Client: The target is a glutaminase from Dikarya: MTVSFTVGVLALQGAFAEHLAHLARAAAESTTLQKHNFTFVPVRTVEELSKCDSLVIPGGESTAMSLIAERTQMLEPLRQFAASKPVWGTCAGLIFMASSITNAKPHQHALGGLAVQVARNAFGRQLDSFSCPSDFSAFAPDLKSFNTVFIRAPVVSAVETSKGQWKEVGPELDHKANLEAAVVVDAKCTNDAPVEILHELENGLVVAVRQGKHLGTSFHPELANDASFHAWFLEEFVVNHYAQ

The starting nanobody is: QVQLVESGGGLVQAGGSLRLSCAVSGRLFDDVLYGWFRQAPGKEREFVATIVRRFDFTLYADSVKGRFTISRDTAKNMVFLQMNSLKIEDTALYYCAVLDLSTIIVTKGRIIYDYWGQGTQVTVSS

A model of the two together, with the target as the first chain:
Amino acid sequence: MTVSFTVGVLALQGAFAEHLAHLARAAAESTTLQKHNFTFVPVRTVEELSKCDSLVIPGGESTAMSLIAERTQMLEPLRQFAASKPVWGTCAGLIFMASSITNAKPHQHALGGLAVQVARNAFGRQLDSFSCPSDFSAFAPDLKSFNTVFIRAPVVSAVETSKGQWKEVGPELDHKANLEAAVVVDAKCTNDAPVEILHELENGLVVAVRQGKHLGTSFHPELANDASFHAWFLEEFVVNHYAQ
Amino acid sequence: QVQLVESGGGLVQAGGSLRLSCAVSGRLFDDVLYGWFRQAPGKEREFVATIVRRFDFTLYADSVKGRFTISRDTAKNMVFLQMNSLKIEDTALYYCAVLDLSTIIVTKGRIIYDYWGQGTQVTVSS
């Protein structure tokens, strides 16, 4: 059965054009996705958001993104969207989706779509940017080797295991790179699904999580010359989600 | 109205190089994607490479990775395709295309580009 989907990419700040290009390529190249119709749009307004079945929040600068969202009156509509529809946050988008953010700048906002704590600047200066192949076959059978690109990436440092109960995950983080005036930002999360850790690096850093209809990744699939991660996102979080 | 004019095609021996150019005229928004496509006789048009106009971000078809390089000159509204290590299989009519990122429509696997050029022929001989 052919179905039509509208997938937005938040275009307030950051790498939205790269995500749009990858989404389009994924929809054109995947055998599974080719039987469906997709519309991909940059989202800057509440009206544009209201037309979407799913949203990607790109990498970039999470504080600037959250302040632009506040200034343009998008913050509460984004929270409401995340309460009901699938959202994928990448890098800065993972930070913005979190319900707890450590090492945050003052005035940073959070959407609370993922019941996770995210630590900014978790890799320190020596591992500021790098790439490595990652095996995602445990959750995405066709993604046995995908080039993951990390750029001053956040990591997941805790997950909520039951309401109000948090479990620290991953290794102890290097706090020497923390901001001098860093704050902790918290947001209400109404997502009742269990948090699933999808991927850890060899050093134990948690870099991909899922919670029901939501996906969070520390790395930038939009910077790989490979649309297969975007194809998996569309298949799993859009097509399969709405097939139920 | 946006117009695209390709140039730089021709006859080249296998293993050789060729550089295609596409001049883009008319009113163009900052959020666009340039693409190169090709169509061999009797085959469907296929994707070759894409570049985002505003950023130096690129994607390539697997068949051309490492051999072809897409680039652009934003000030001159030009997009280029440097083709190295050419193979007989690269023989095709090469098109440049523009996609406005404000709405991307993909209908049953076909990306609907907003503007197309007329194409330039590349012929690779043994």
């Amino acid at each position: 059965m052919t179905v039509s989907f509208t997938v937005g990419v938040l275009a307030l700040q950051g790498a939205f054009a790269e995500h749009l290009a990858h989404l389009a390529r994924a929809a054109a190249e995947s055998t599974t996705l080719q039987k469906h119709n997709f519309t991909f749009v940059p989202v800057r307004t509440v009206e544009e958001l209201s037309k979407c079945d799913s949203l990607v929040i790109p990498g970039g600068e999470s504080t600037a993104m959250s302040l632009i969202a506040e200034r343009t009156q998008m913050l509460e509509p984004l929270r409401q969207f995340a309460a009901s529809k699938p959202v994928w946050g990448t890098c800065a988008g993972l930070i913005f989706m979190a319900s707890s953010i450590t090492n945050a700048k003052p005035h940073q906002h959070a959407l609370g779509g993922l019941a996770v704590q995210v630590a900014r600047n978790a890799f320190g200066r020596q591992l500021d940017s790098f790439s490595c192949p990652s095996d995602f076959s445990a959750f995405a059978p066709d993604l046995k080797s995908f080039n993951t690109v990390f750029i001053r990436a956040p990591v997941v440092s805790a997950v909520e295991t039951s309401k109000g109960q948090w479990k620290e995950v991953g290794p102890e983080l290097d706090h020497k790179a923390n901001l001098e005036a860093a704050v902790v930002v918290d947001a209400k999360c109404t997502n009742d699904a269990p948090v699933e850790i999808l991927h850890e690096l060899e050093n134990g850093l948690v870099v991909a999580v899922r919670q029901g209809k939501h996906l969070g990744t520390s790395f930038h699939p939009e910077l790989a010359n490979d649309a297969s991660f975007h194809a998996w996102f569309l298949e799993e979080f859009v097509v399969n989600h709405y097939a139920q | 109205q946006v117009q695209l004019v390709e140039s730089g095609g021709g006859l080249v021996q296998a293993g050789g190089s060729l550089r295609l150019s596409c001049a883009v005229s008319g009113r163009l928004f900052d959020d666009v994607l340039y693409g190169w496509f090709r169509q061999a006789p009797g085959k469907e048009r296929e994707f070759v490479a894409t570049i985002v106009r505003r950023f130096d971000f690129t994607l390539y078809a697997d068949s051309v990775k490492g051999r072809f390089t897409i680039s652009r000159d934003t000030a001159k509204n030009m997009v280029f395709l440097q083709m190295n290590s050419l193979k007989i299989e690269d023989t095709a009519l090469y098109y440049c295309a523009v996609l406005d990122l404000s709405t991307i429509i993909v209908t049953k696997g076909r990306i609907i580009y907003d503007y197309w050029g007329q194409g330039t022929q590349v012929t690779v001989s043994s």

Consultant: All structures and binding effects here are computational predictions, with no experimental measurements behind them.

Client: Numbering each chain sequentially, what does L33Y/G109R do to the nanobody?

Consultant: It underperforms the start badly in silico. In CDR1, Tyr33 keeps leucine's contact with target Ala21 and adds a hydrogen bond to its backbone. In CDR3, Arg109 rests against target Gln34, which glycine only grazed. However, binder Asp31 loses its salt bridge to target Arg44, and CDR2 loses contact with target Ala17 and Glu222. This round cannot separate the edits.

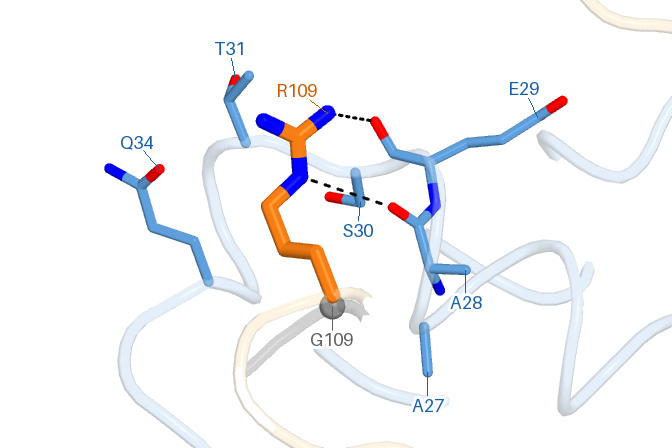
G109R beside target Ala27, Ala28 and Gln34, with the old side chain gray, the new one orange and target residues blue. Each close-up shows one of several predicted models, with close polar atoms joined by dashes; the text goes by what most predictions agree on, which may be fewer bonds.

Client: And R54E/I111M?

Consultant: That pair underperforms in silico. Arg54 in CDR2 only brushed target Phe16, and glutamate finds no steady partner. In CDR3, Ile111 lay against target Ala24 and Ala28, while methionine keeps just Ala24. Either the charge reversal or the more flexible side chain could be responsible.

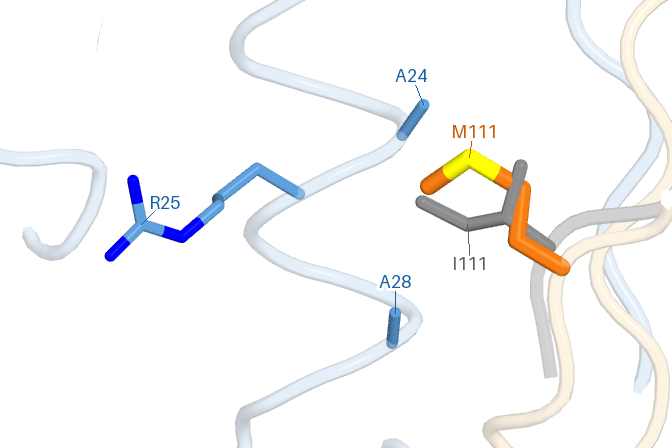
I111M near target Ala24, Arg25 and Ala28.

Client: What about I111V?

Consultant: It outperforms the start in silico and becomes the parent, the design that further edits build on. Valine keeps target Ala24 and gives up Ala28, while binder Ile104 replaces Val106 against Ala24. A compact side chain may suit this alanine-rich helix, but methionine showed similar contacts, so these alone don't explain the gain.

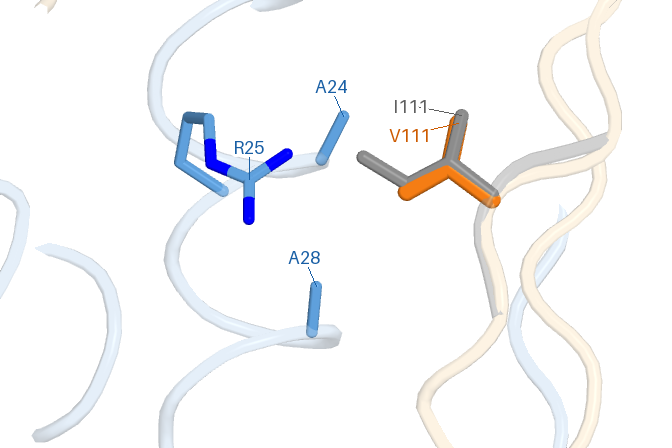
I111V with target Ala24, Arg25 and Ala28.

Client: How does G109H/V111H fare?

Consultant: It underperforms the parent by a wide margin in silico. Gly109 skimmed the target and Val111 sat on target Ala24, but with histidines in both places the complex cannot be modelled reliably. Crowding against the helix is only a guess.

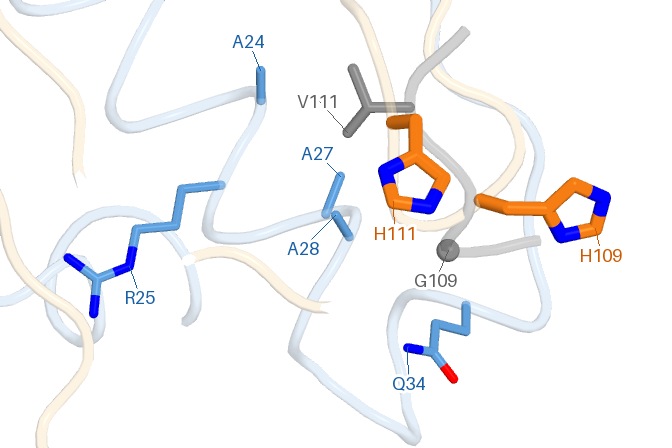
G109H/V111H near target Ala24, Arg25, Ala27, Ala28 and Gln34.

Client: What happens with D31I in CDR1?

Consultant: In silico, it underperforms heavily. Asp31 lay against target Phe16 and paired with the positive charge of target Arg44. Isoleucine cannot form that salt bridge and holds no steady contact. Binder Leu33 also leaves target Ala21, suggesting that the aspartate helps seat the loop.

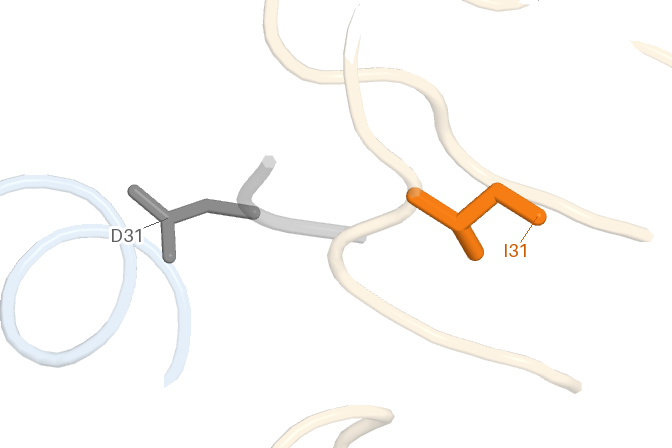
D31I, with the old binder laid onto the new pose and no target residue close enough to draw.

Client: And L59M/G109H?

Consultant: The parent stays, since this underperforms in silico. In CDR2, Met59 keeps leucine's contacts with target Ala21, His22 and Arg25 but loses Asn225. His109 forms hydrogen bonds to target Gln34 and the Ala28 backbone. Meanwhile, binder Leu101, Thr103 and Ile104 lose target Leu20, Val41 and Ala24, respectively, so the new bonds may come at the expense of nonpolar packing.

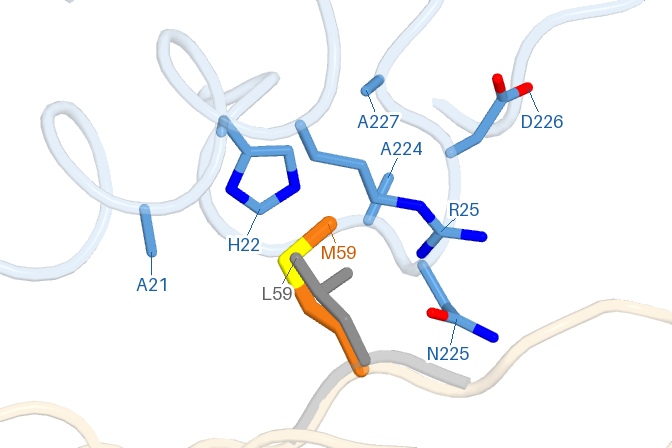
L59M among target Ala21, His22, Arg25 and Asn225.

Client: What about I104F/V106Q in CDR3?

Consultant: It underperforms sharply in silico. Ile104 nestled against target Leu20, Ala24 and Phe40, and Val106 against Ala27 and Phe40. Their backbones bonded to target Phe40 and Phe38, like an added β-strand. Now the pose shifts: Phe104 lies on target Thr39, Gln106 hardly engages, and binder Ile105 takes over the Phe40 backbone bond. Branched aliphatic side chains probably hold this pairing in register.

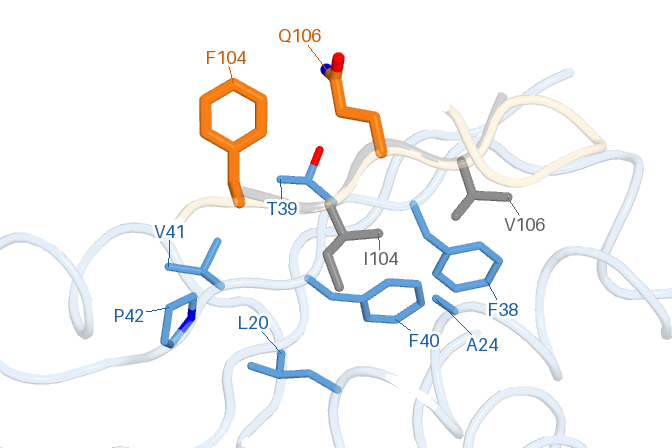
I104F/V106Q beside target Leu20, Ala24, Phe38, Thr39 and Phe40.

Client: What does L33Y do by itself?

Consultant: Alone, it underperforms the parent by a long way in silico. Tyrosine again keeps the contact with target Ala21 and bonds to its backbone, and again binder Asp31 loses target Arg44. Binder Val111 also leaves target Ala24. The ring may be too bulky here, and this edit could account for the first round's result.

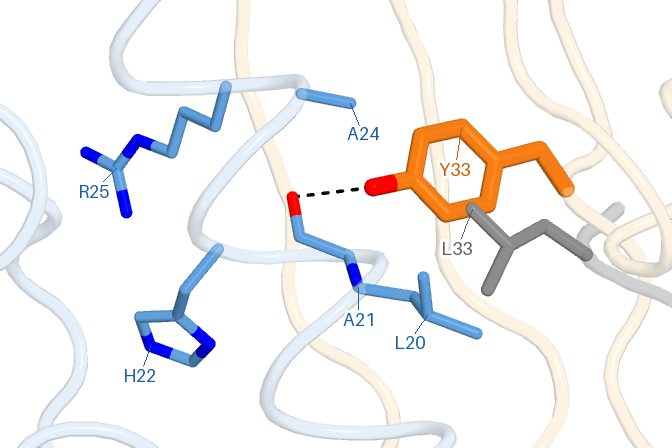
L33Y facing target Leu20, Ala21, His22, Ala24 and Arg25.

Client: How about T107I/K108R?

Consultant: The pair outperforms the parent in silico and is carried forward. In CDR3, Ile107 settles against target Asn37, which threonine scarcely reached. Arg108 preserves lysine's backbone bonds to target His36 and Asn37, and forms a hydrogen bond with target Thr2, where lysine simply made contact. Both plausibly secure the end of the paired strand, though neither can be credited separately.

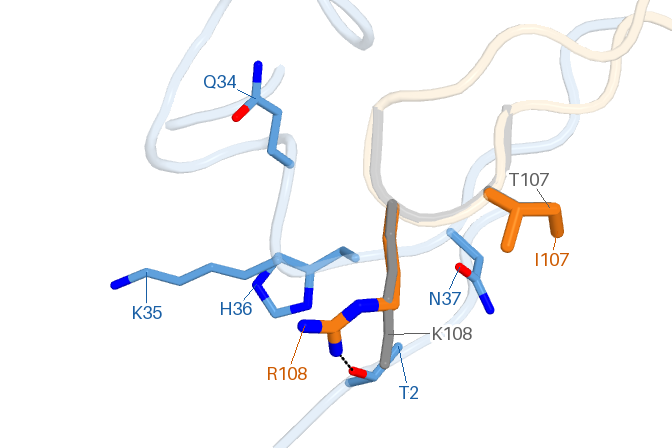
T107I/K108R near target Thr2, His36 and Asn37.

Client: And T103E?

Consultant: It performs about level with the parent in silico and is not kept. Thr103 in CDR3 rested on target Val41. Glutamate keeps that contact and reaches target Thr39, but its charge gains no partner.

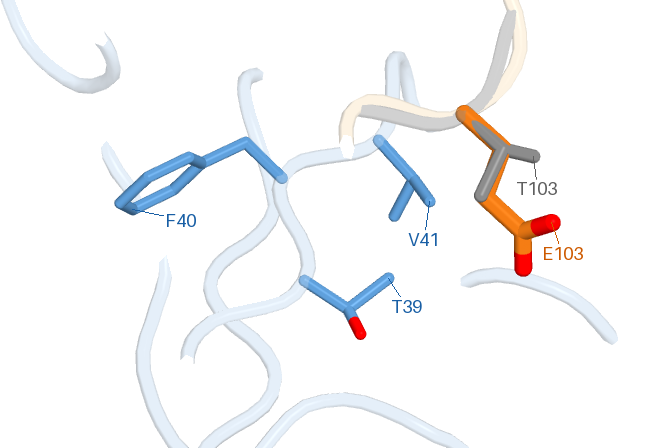
T103E beside target Thr39, Phe40 and Val41.

Client: What about T103S?

Consultant: Again there is little change in silico, so threonine stays. Serine lacks threonine's methyl group and only grazes target Val41. Since lengthening and shortening both make little difference, this side chain probably contributes little.

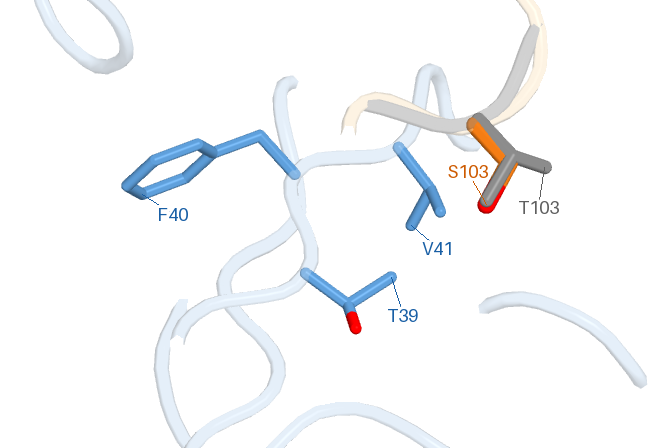
T103S beside target Thr39, Phe40 and Val41.

Client: How does G109L/Y113T turn out?

Consultant: It underperforms severely in silico. No dependable pose emerges, so there are no new contacts to interpret. Gly109 hardly met the target, and Tyr113, also in CDR3, had no steady contact. Either might support the loop's shape, as glycine allows backbone angles that other residues resist.

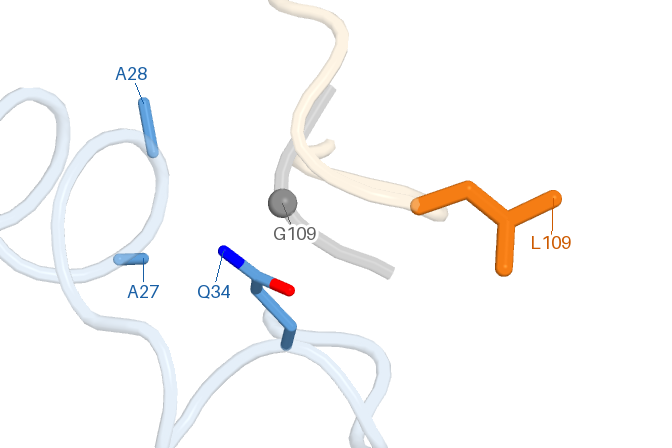
G109L near target Ala27, Ala28 and Gln34.

Client: And R108H/G109T?

Consultant: This one underperforms in silico. His108 keeps the backbone bond to target Asn37 and adds a bond to the Gln34 backbone, but loses arginine's bonds to Thr2 and His36. Thr109 leans on target Gln34 more than glycine did, which apparently does not compensate.

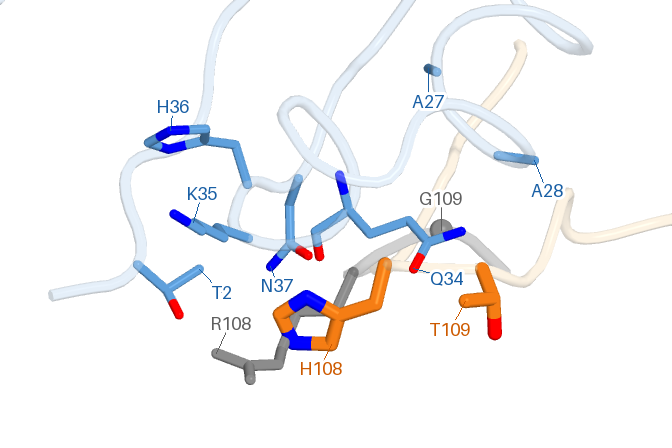
R108H/G109T with target Thr2, Gln34, His36 and Asn37.

Client: What does V52L/F57V do in CDR2?

Consultant: It outperforms the parent in silico and takes its place. Val52 touched target Ala17, while the longer leucine also covers Glu18 and Ala21. Val57 keeps target Glu18 but gives up phenylalanine's contacts with His22, Glu222 and Leu223. Binder Phe55 gains target Glu18, and Leu59 trades target Ala21 for Asp226. The loop may fit the helix better with its bulk redistributed. The gain comes despite losing binder Asp31's salt bridge and binder Tyr60's backbone bond to target Asn225.

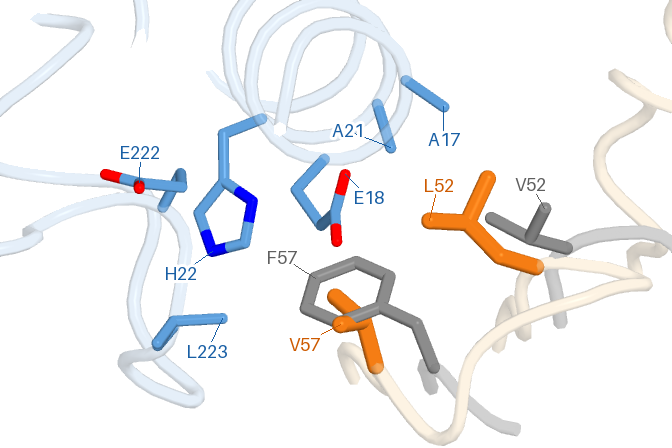
V52L/F57V near target Ala17, Glu18, Ala21, His22, Glu222 and Leu223.

Client: And R108L/G109L?

Consultant: In silico, it underperforms by a large margin. Neither leucine holds a steady contact, and Arg108's bonds to target Thr2, His36 and Asn37 disappear. Leucine could in principle make the same backbone bonds, so their loss suggests a displaced loop.

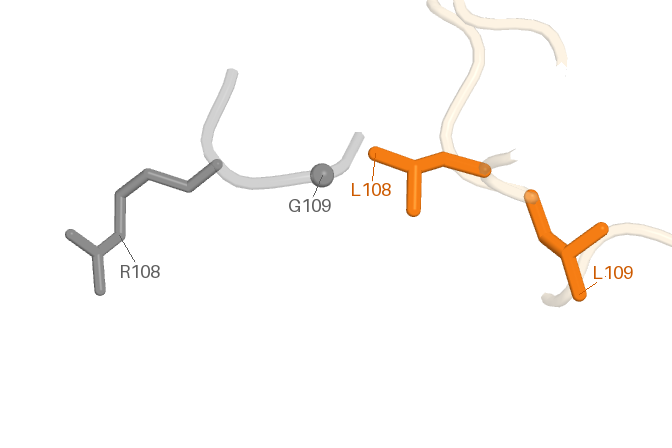
R108L/G109L, with the old binder laid onto the new pose and no target residue near enough to draw.

Client: Which design is best overall?

Consultant: The one carrying V52L/F57V/T107I/K108R/I111V. It far outperforms the start in silico, with a confidently predicted interface.

Its sequence is: QVQLVESGGGLVQAGGSLRLSCAVSGRLFDDVLYGWFRQAPGKEREFVATILRRFDVTLYADSVKGRFTISRDTAKNMVFLQMNSLKIEDTALYYCAVLDLSTIIVIRGRVIYDYWGQGTQVTVSS

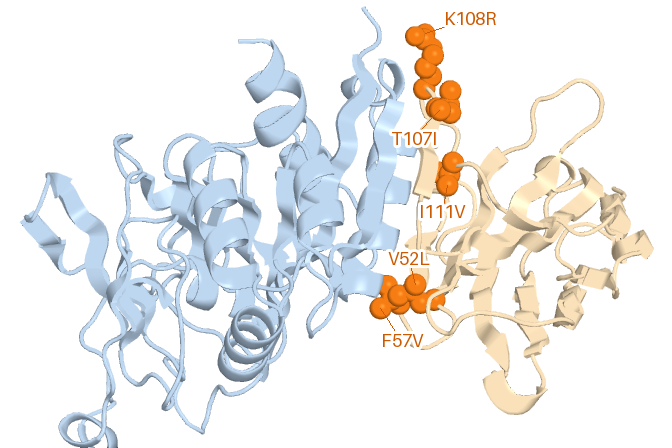
The final complex, with the target pale blue, the binder pale orange and side chains that differ from the start as orange spheres.

Client: So what does this target want from a binder?

Consultant: The predictions favor a CDR3 that pairs backbone to backbone with the target from His36 to Phe40. They favor branched nonpolar side chains at binder 104 and 106, against target Phe40 and the adjoining helix, and isoleucine with arginine at 107 and 108, meeting target Asn37 and Thr2. Along the helix from target Ala17 to Ala24, moderately sized aliphatic residues do well: binder Leu33, Val111, and Leu52 paired with Val57. Binder Leu59 spans target His22, Arg25 and the Asn225 loop. Asp31 is preferred to isoleucine against target Phe16, although its salt bridge appears dispensable, and position 103 tolerates glutamate or serine.

They disfavor tyrosine at 33, isoleucine at 31, and phenylalanine at 104 with glutamine at 106. Gly109 looks worth keeping, since every design replacing it underperforms, though always alongside another edit. An extra hydrogen bond does not appear to justify disturbing the packing around it.